# A minibinder against a putative pre-16S rRNA nuclease

The target is a putative pre-16S rRNA nuclease from a Gammaproteobacteria bacterium.

Target sequence: MSLIEAVARPLVVLGFDYGLRRIGVAVGQMITGTATPLETLEQHAGKIDWDGIEAQVNAWNPDAFVVGLPGGPPDAARELKTAIGDFRRALAARFERPTHTIDEAYTSIEAYHHIKTNRQNARAHRRANPGSVHPERMNKGAIDKVAAAILLEAWMTDARSRQRP

Starting binder: NEEERRRREEYEALAREALKSFQRLARLLRKLSPEEREKLYKKFEPDLKEIEKEPDPEEFARKQHEVFNKIKKTLQQ

All structures and binding changes described here are computed predictions for each variant, not measurements.

## The binder's first and second helices

Step 1 makes the mutations E4N and L29F in the binder's first helix, and predicted binding is weaker. Neither the starting design nor this variant has a reliable placement on the target, so contacts cannot explain the difference. The starting design remains the parent sequence.

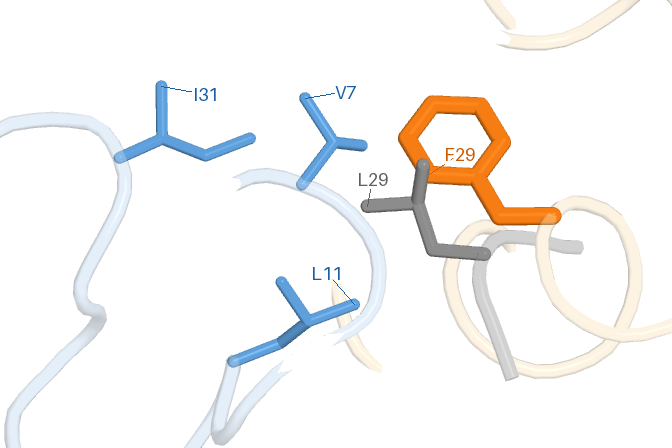
L29F near target V7, L11 and I31, with the old side chain gray, the new one orange and target residues blue. Each close-up shows one of several predicted models, with close polar atoms joined by dashes; the text goes by what most predictions agree on, which may be fewer bonds.

Step 2 brings P34L and L48A to the second helix, and predicted affinity rises sharply. The binder now docks in a defined way, with its L34 against target E5 and R9, and its A48 against target T32. Leucine offers a larger nonpolar surface than proline, while alanine may let the helix approach more closely, although their contributions cannot be separated. Both mutations enter the parent sequence.

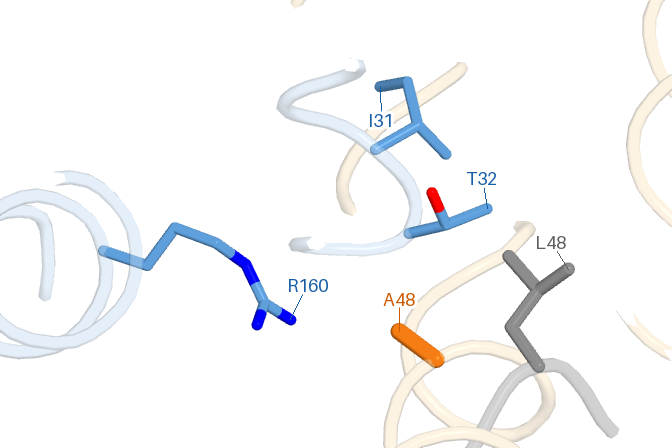
L48A with target I31, T32 and R160.

Step 3, Q23W with L29W, is predicted to bind much more weakly. Binder position 23 keeps its contact with target W60 and adds V27, while position 29 keeps target L11 and adds I31. However, the binder shifts, and its Q64 stops packing against target T34. The tryptophans may gain their local contacts at the expense of the overall fit, and neither is kept.

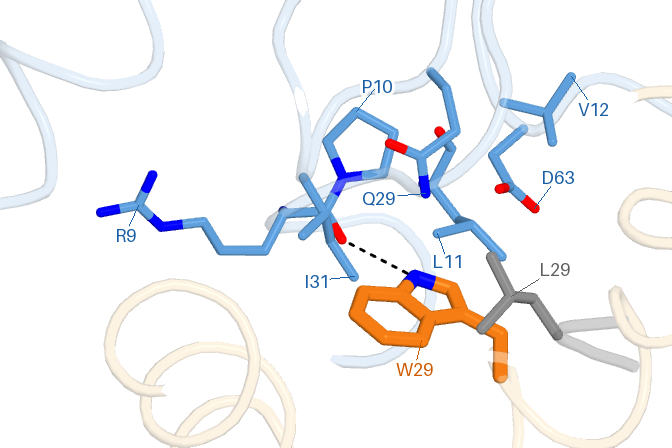
L29W among target residues including L11, V12, Q29 and I31.

With R37D and E54W in step 4, the design comes out far behind in the prediction. In the parent sequence, binder R37 lies against target M1, R9 and L11, hydrogen-bonds to the R9 backbone and forms a salt bridge with D63. The backbone of binder E54 bonds to target R119. The variant has no dependable docking, plausibly because a short, negative aspartate cannot replace arginine beside an acidic partner. Both mutations are dropped.

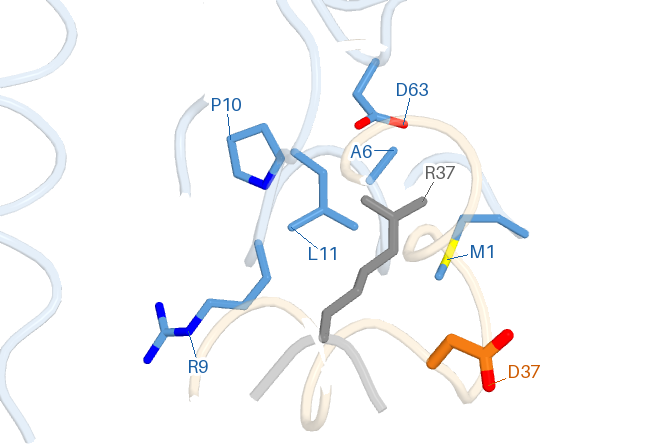
R37D, overlaid on the parent's pose, with target R9, L11 and D63.

Step 5 combines L19D, L29N and R37Q, which are predicted to weaken binding greatly. Binder L19 normally covers target T36, L38 and W60, and binder L29 meets target L11. Both become polar, while position 37 loses the charge that pairs with target D63. Any of these changes could explain why no clear binding mode remains, and the parent sequence stands.

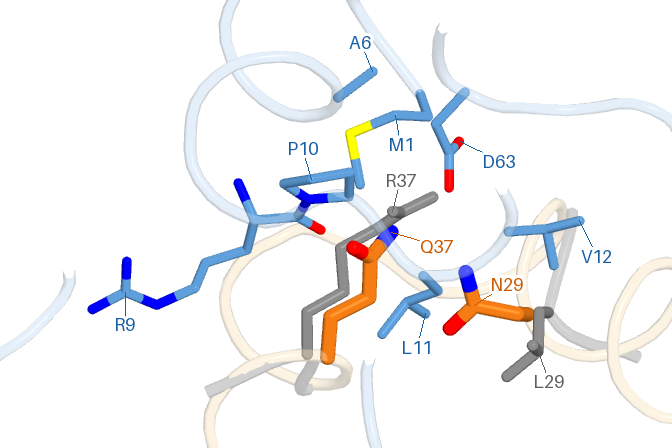
R37Q and L29N, overlaid on the parent's pose, near target R9, L11 and D63.

Predicted affinity falls steeply in step 6, with R30D and L40I. Before the change, binder R30 rests on target N61 and binder L40 only grazes target I31; afterward, the binder's placement is uncertain. These modest contacts do not readily explain so large a loss, though both replacements are less favorable in a helix. The pair is discarded.

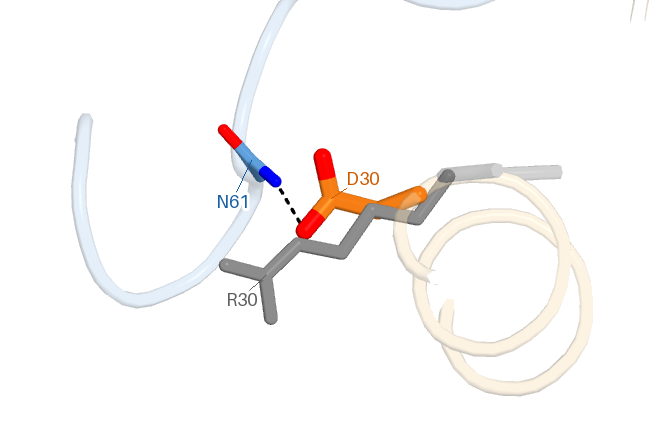
R30D beside target N61.

## The binder's loops and third helix

Step 7 introduces E54Y and F68W, and predicted binding is essentially unchanged. Binder position 54 gives up its backbone hydrogen bond to target R119 and merely brushes R123 and R127. Position 68 trades firm packing on target Q29 and T32 for glancing contact. Binder Q64 also stops packing on target T34, but binder Y11, E52 and F60 find new partners in target P130, R123 and R127, respectively. Gains and losses may cancel, and the parent sequence is retained.

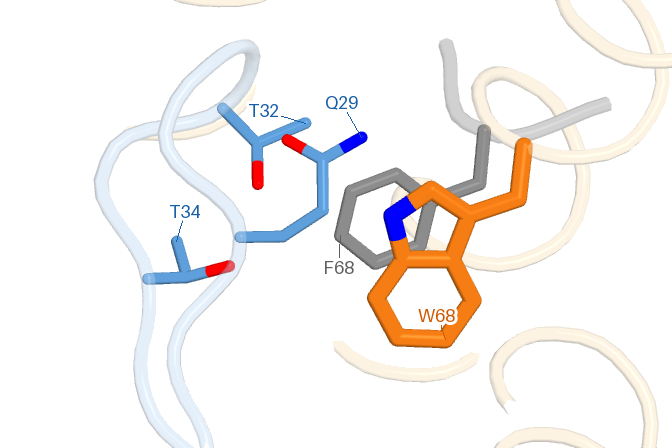
F68W with target Q29, T32 and T34.

The step 8 variant, carrying L32I, P55F and F60W, is predicted to bind far more weakly. Binder I32 and F55 make closer contacts than their predecessors, with target L11 and I115 respectively. The tryptophan at binder position 60 holds target T34 but exchanges R119 and R123 for K116. Although binder E52 gains a salt bridge to target R160, the binder moves: its F22 leaves target V12, and its L34 and R37 no longer pack on target R9. The added bulk may displace these established contacts, and nothing is carried forward.

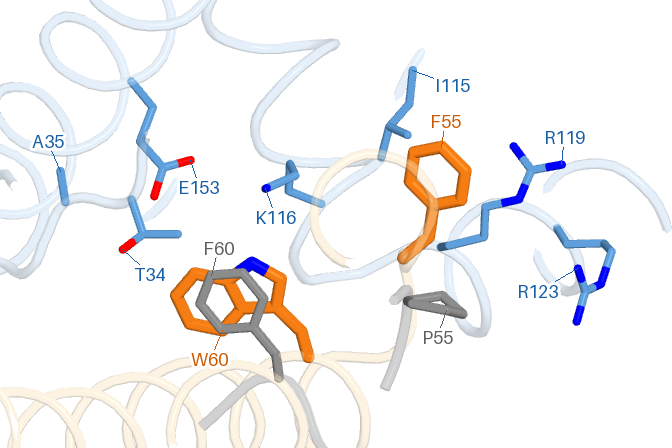
F60W and P55F near target T34, I115, K116, R119 and R123.

Step 9 makes P55Y and I71F, and predicted binding is much weaker. Binder P55 only skims target R119 in the parent sequence, whereas binder I71 sits against target I31. The variant cannot be placed with confidence. A ring may crowd the I31 contact, or the loop may need the rigidity of proline. Neither mutation stays.

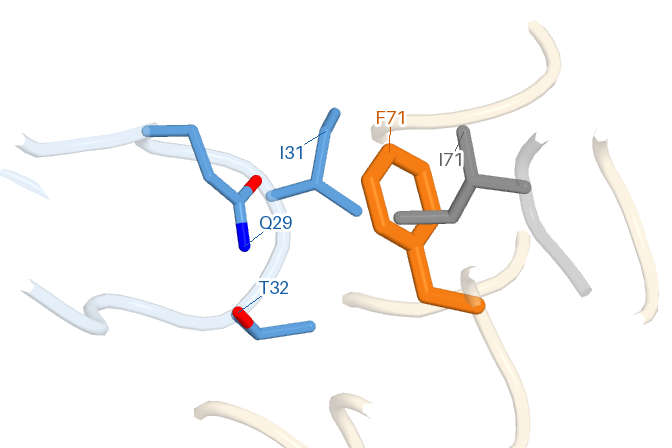
I71F with target Q29, I31 and T32.

## The target's L38 and W60 patch and its R9 loop

Step 10, with R8G, L19V and F60N, comes out behind in the prediction. Binder V19 still meets target L38 and W60 but no longer reaches T36. Binder position 8 loses its packing on target R127, and position 60 keeps no steady contact. The binder shifts, bringing its L25 onto target Q29 but losing packing on target V12 and R9. The smaller side chains probably leave too little contact surface, so the parent sequence continues unchanged.

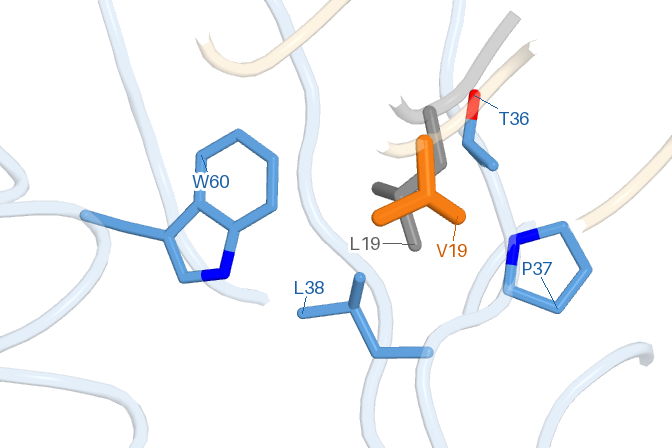
L19V, with the parent overlaid on the new pose, beside target T36, L38 and W60.

In step 11, E12D and L19F are predicted to weaken binding severely. No reliable docking remains. Binder E12 has only a marginal contact with target R127 to lose, so suspicion falls on position 19, where a rigid ring may not fit the space leucine fills among target T36, L38 and W60. Both mutations are set aside.

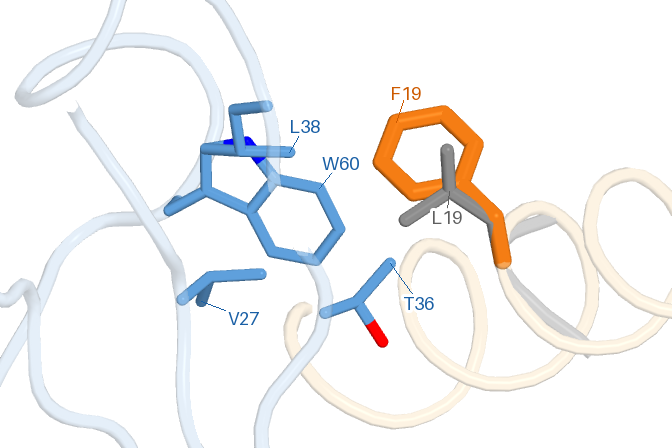
L19F, overlaid on the parent's pose, with target V27, T36, L38 and W60.

Step 12 pairs R37Y with F60G, and predicted affinity falls. Binder Y37 packs against target R9, L11 and I31, but lacks arginine's salt bridge to D63 and its hydrogen bond to the R9 backbone. Binder G60 makes no lasting contact. As the complex rearranges, binder Y41 leaves target R9, P10 and L11 for R160. Tyrosine appears to replace only the nonpolar part of arginine's role, and the variant is not adopted.

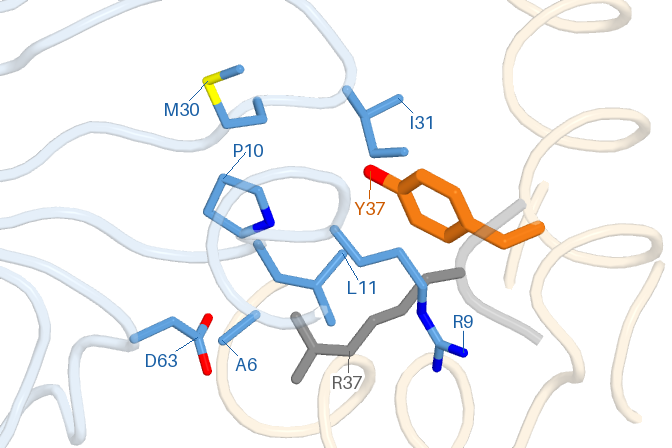
R37Y among target residues including R9, L11, I31 and D63.

With Q23R and A48I, step 13 is predicted to bind much more weakly. The parent sequence sets Q23 against target W60 and A48 against target T32, while the variant has no well-defined placement. Position 48 may have little room, since neither leucine nor isoleucine there accompanies a defined complex, but the arginine could also contribute. Both are dropped.

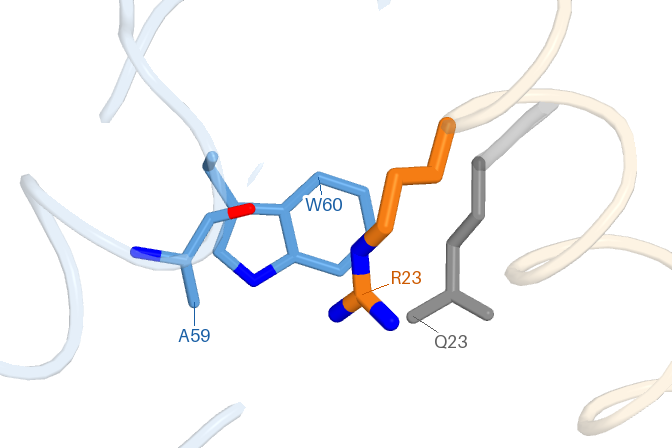
Q23R beside target A59 and W60.

Step 14 makes R5E, R8L and L19Q, and the design comes out far behind in the prediction. Binder position 5 has no steady contact in either form, and position 8 loses target R127. Binder Q19 retains only target L38, giving up T36 and W60, as might be expected of an amide on a largely nonpolar patch. The binder shifts and loses packing on target V12 and R9. The parent sequence stays.

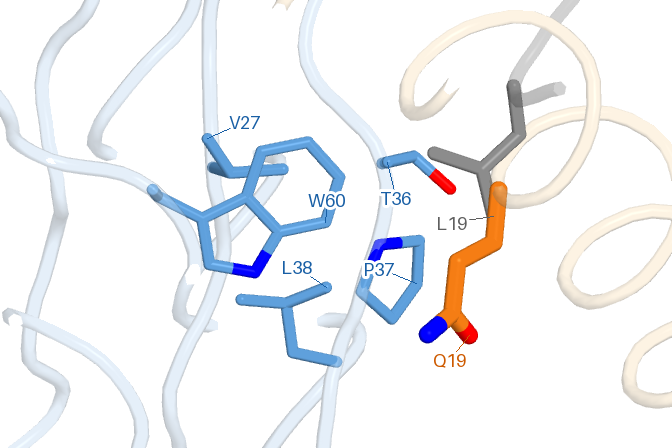
L19Q with target T36, L38 and W60.

## The target's strands around Q29 and T34

Step 15 introduces F22Y and Q64K, and predicted affinity falls a long way. Binder Y22 keeps the ring's contacts with target V27, G28, Q29 and W60, loses V12 and adds a hydrogen bond to the Q29 backbone. Binder K64 exchanges glutamine's hydrogen bond to target T34 for bonds to the A35 backbone and T36. The binder also moves, and its L34 leaves target R9. The new bonds evidently do not compensate, and the pair is not kept.

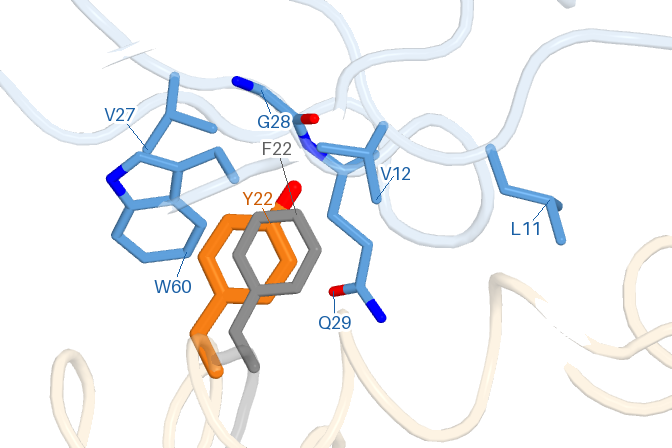
F22Y with target V12, V27, G28, Q29 and W60.

Step 16, Q23K with A61Q, is predicted to strengthen binding. Binder K23 lies against target W60 as the glutamine did, and binder position 61 has no steady contact before or after. The clearest change is a shift that moves binder F22 off target V12 and onto T34, A35 and T36, while it keeps its other contacts. This broader seat may account for the gain, although which mutation causes it is unclear. Both join the parent sequence.

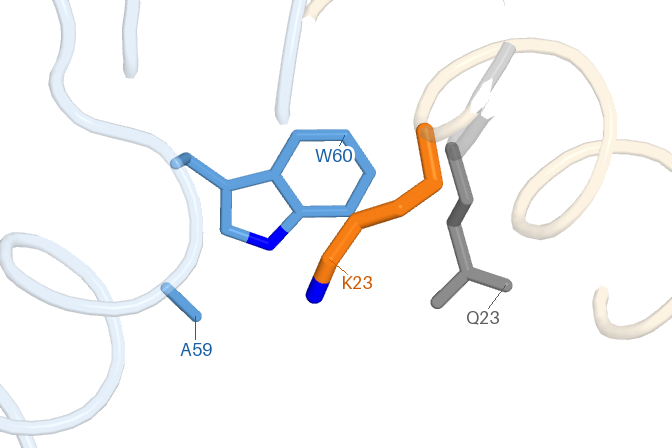
Q23K beside target A59 and W60.

Step 17 combines E17Q, F22Y and H65A, and the variant is predicted to bind more tightly. Binder positions 17 and 65 make no steady target contact in either form. Binder Y22 preserves all the phenylalanine's packing and adds hydrogen bonds to target T34 and the backbone of T34 and A35. Binder K23 also gains a bond to the backbone of target A59.

The tyrosine hydroxyl is a plausible contributor, though it is not tested alone. Its different showing in step 15 may reflect the accompanying Q64K, or a ring not yet seated against target T34 and A35. All three mutations pass into the parent sequence.

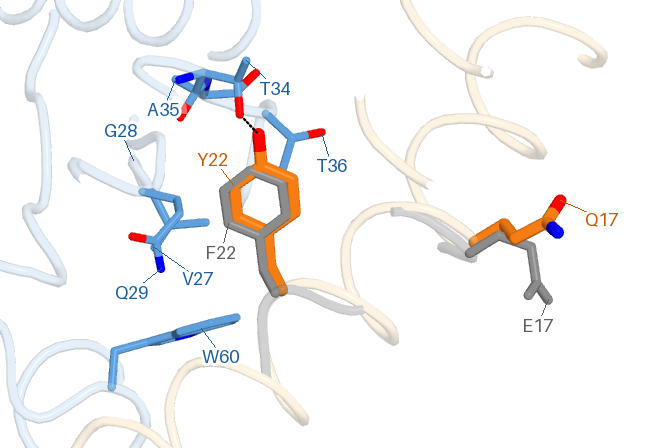
F22Y and E17Q, with target residues including Q29, T34, A35 and W60.

After R27K, I51V and Q64K in step 18, predicted binding is far weaker. In the parent sequence, binder R27 has no steady contact, I51 rests on target T32, and Q64 packs against and hydrogen-bonds to target T34. The variant loses any dependable placement. Q64K has now accompanied large predicted losses in two backgrounds, suggesting that glutamine suits this site better, although the shorter valine may also matter. None of the three is retained.

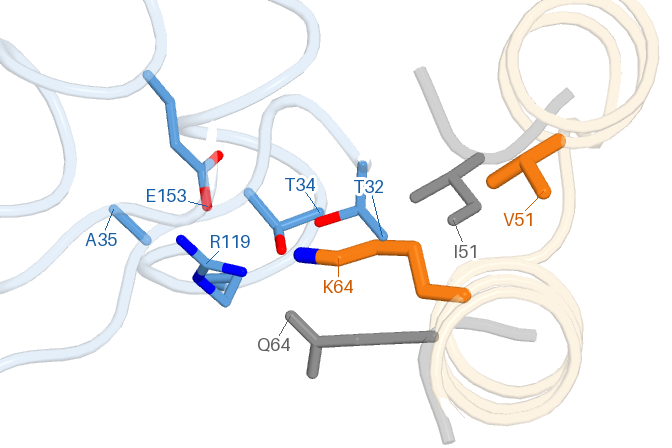
Q64K and I51V, overlaid on the parent's pose, near target T32, T34 and A35.

## The whole interface

The best design is the one from step 17, carrying E17Q, F22Y, Q23K, P34L, L48A, A61Q and H65A. It has a confidently modelled interface and is predicted to bind far more tightly than the starting design.

Final binder: NEEERRRREEYEALARQALKSYKRLARLLRKLSLEEREKLYKKFEPDAKEIEKEPDPEEFQRKQAEVFNKIKKTLQQ

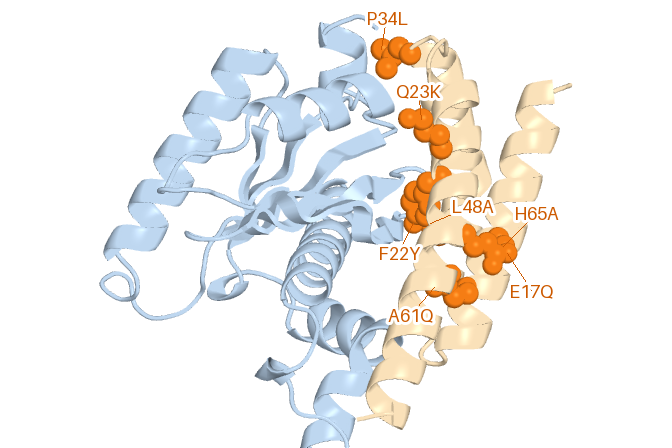
The final complex, with the target pale blue, the binder pale orange and side chains that differ from the start as orange spheres.

On the binder's first helix, the predictions favor leucine at position 19 against target T36, L38 and W60, and an aromatic ring at 22 across the target's strands. Tyrosine suits position 22 when it can hydrogen-bond to target T34 and A35. Lysine at 23 lies on target W60 and bonds to the A59 backbone, and leucine at 29 covers target L11.

On the second helix, they favor leucine at 34 and arginine at 37, which combines packing with bonds to target R9 and D63. Binder Y41 bonds to the backbone of target P10, while binder E38 and E45 form salt bridges with target R9 and R160. Target I31 and T32 take nonpolar partners, including binder L40, F44, I51, V67, F68, I71 and the small A48. Beside target T34, the predictions favor phenylalanine at 60 and glutamine at 64.

Because every step changes several residues, the cautions are inferences. The predictions argue against polar or differently sized residues at binder position 19, against replacing R37, F60 or Q64, and against extra bulk at 29, 48, 55 or 71. Above all, they favor side chains that preserve the fit across the whole interface over those that add a local contact while displacing others.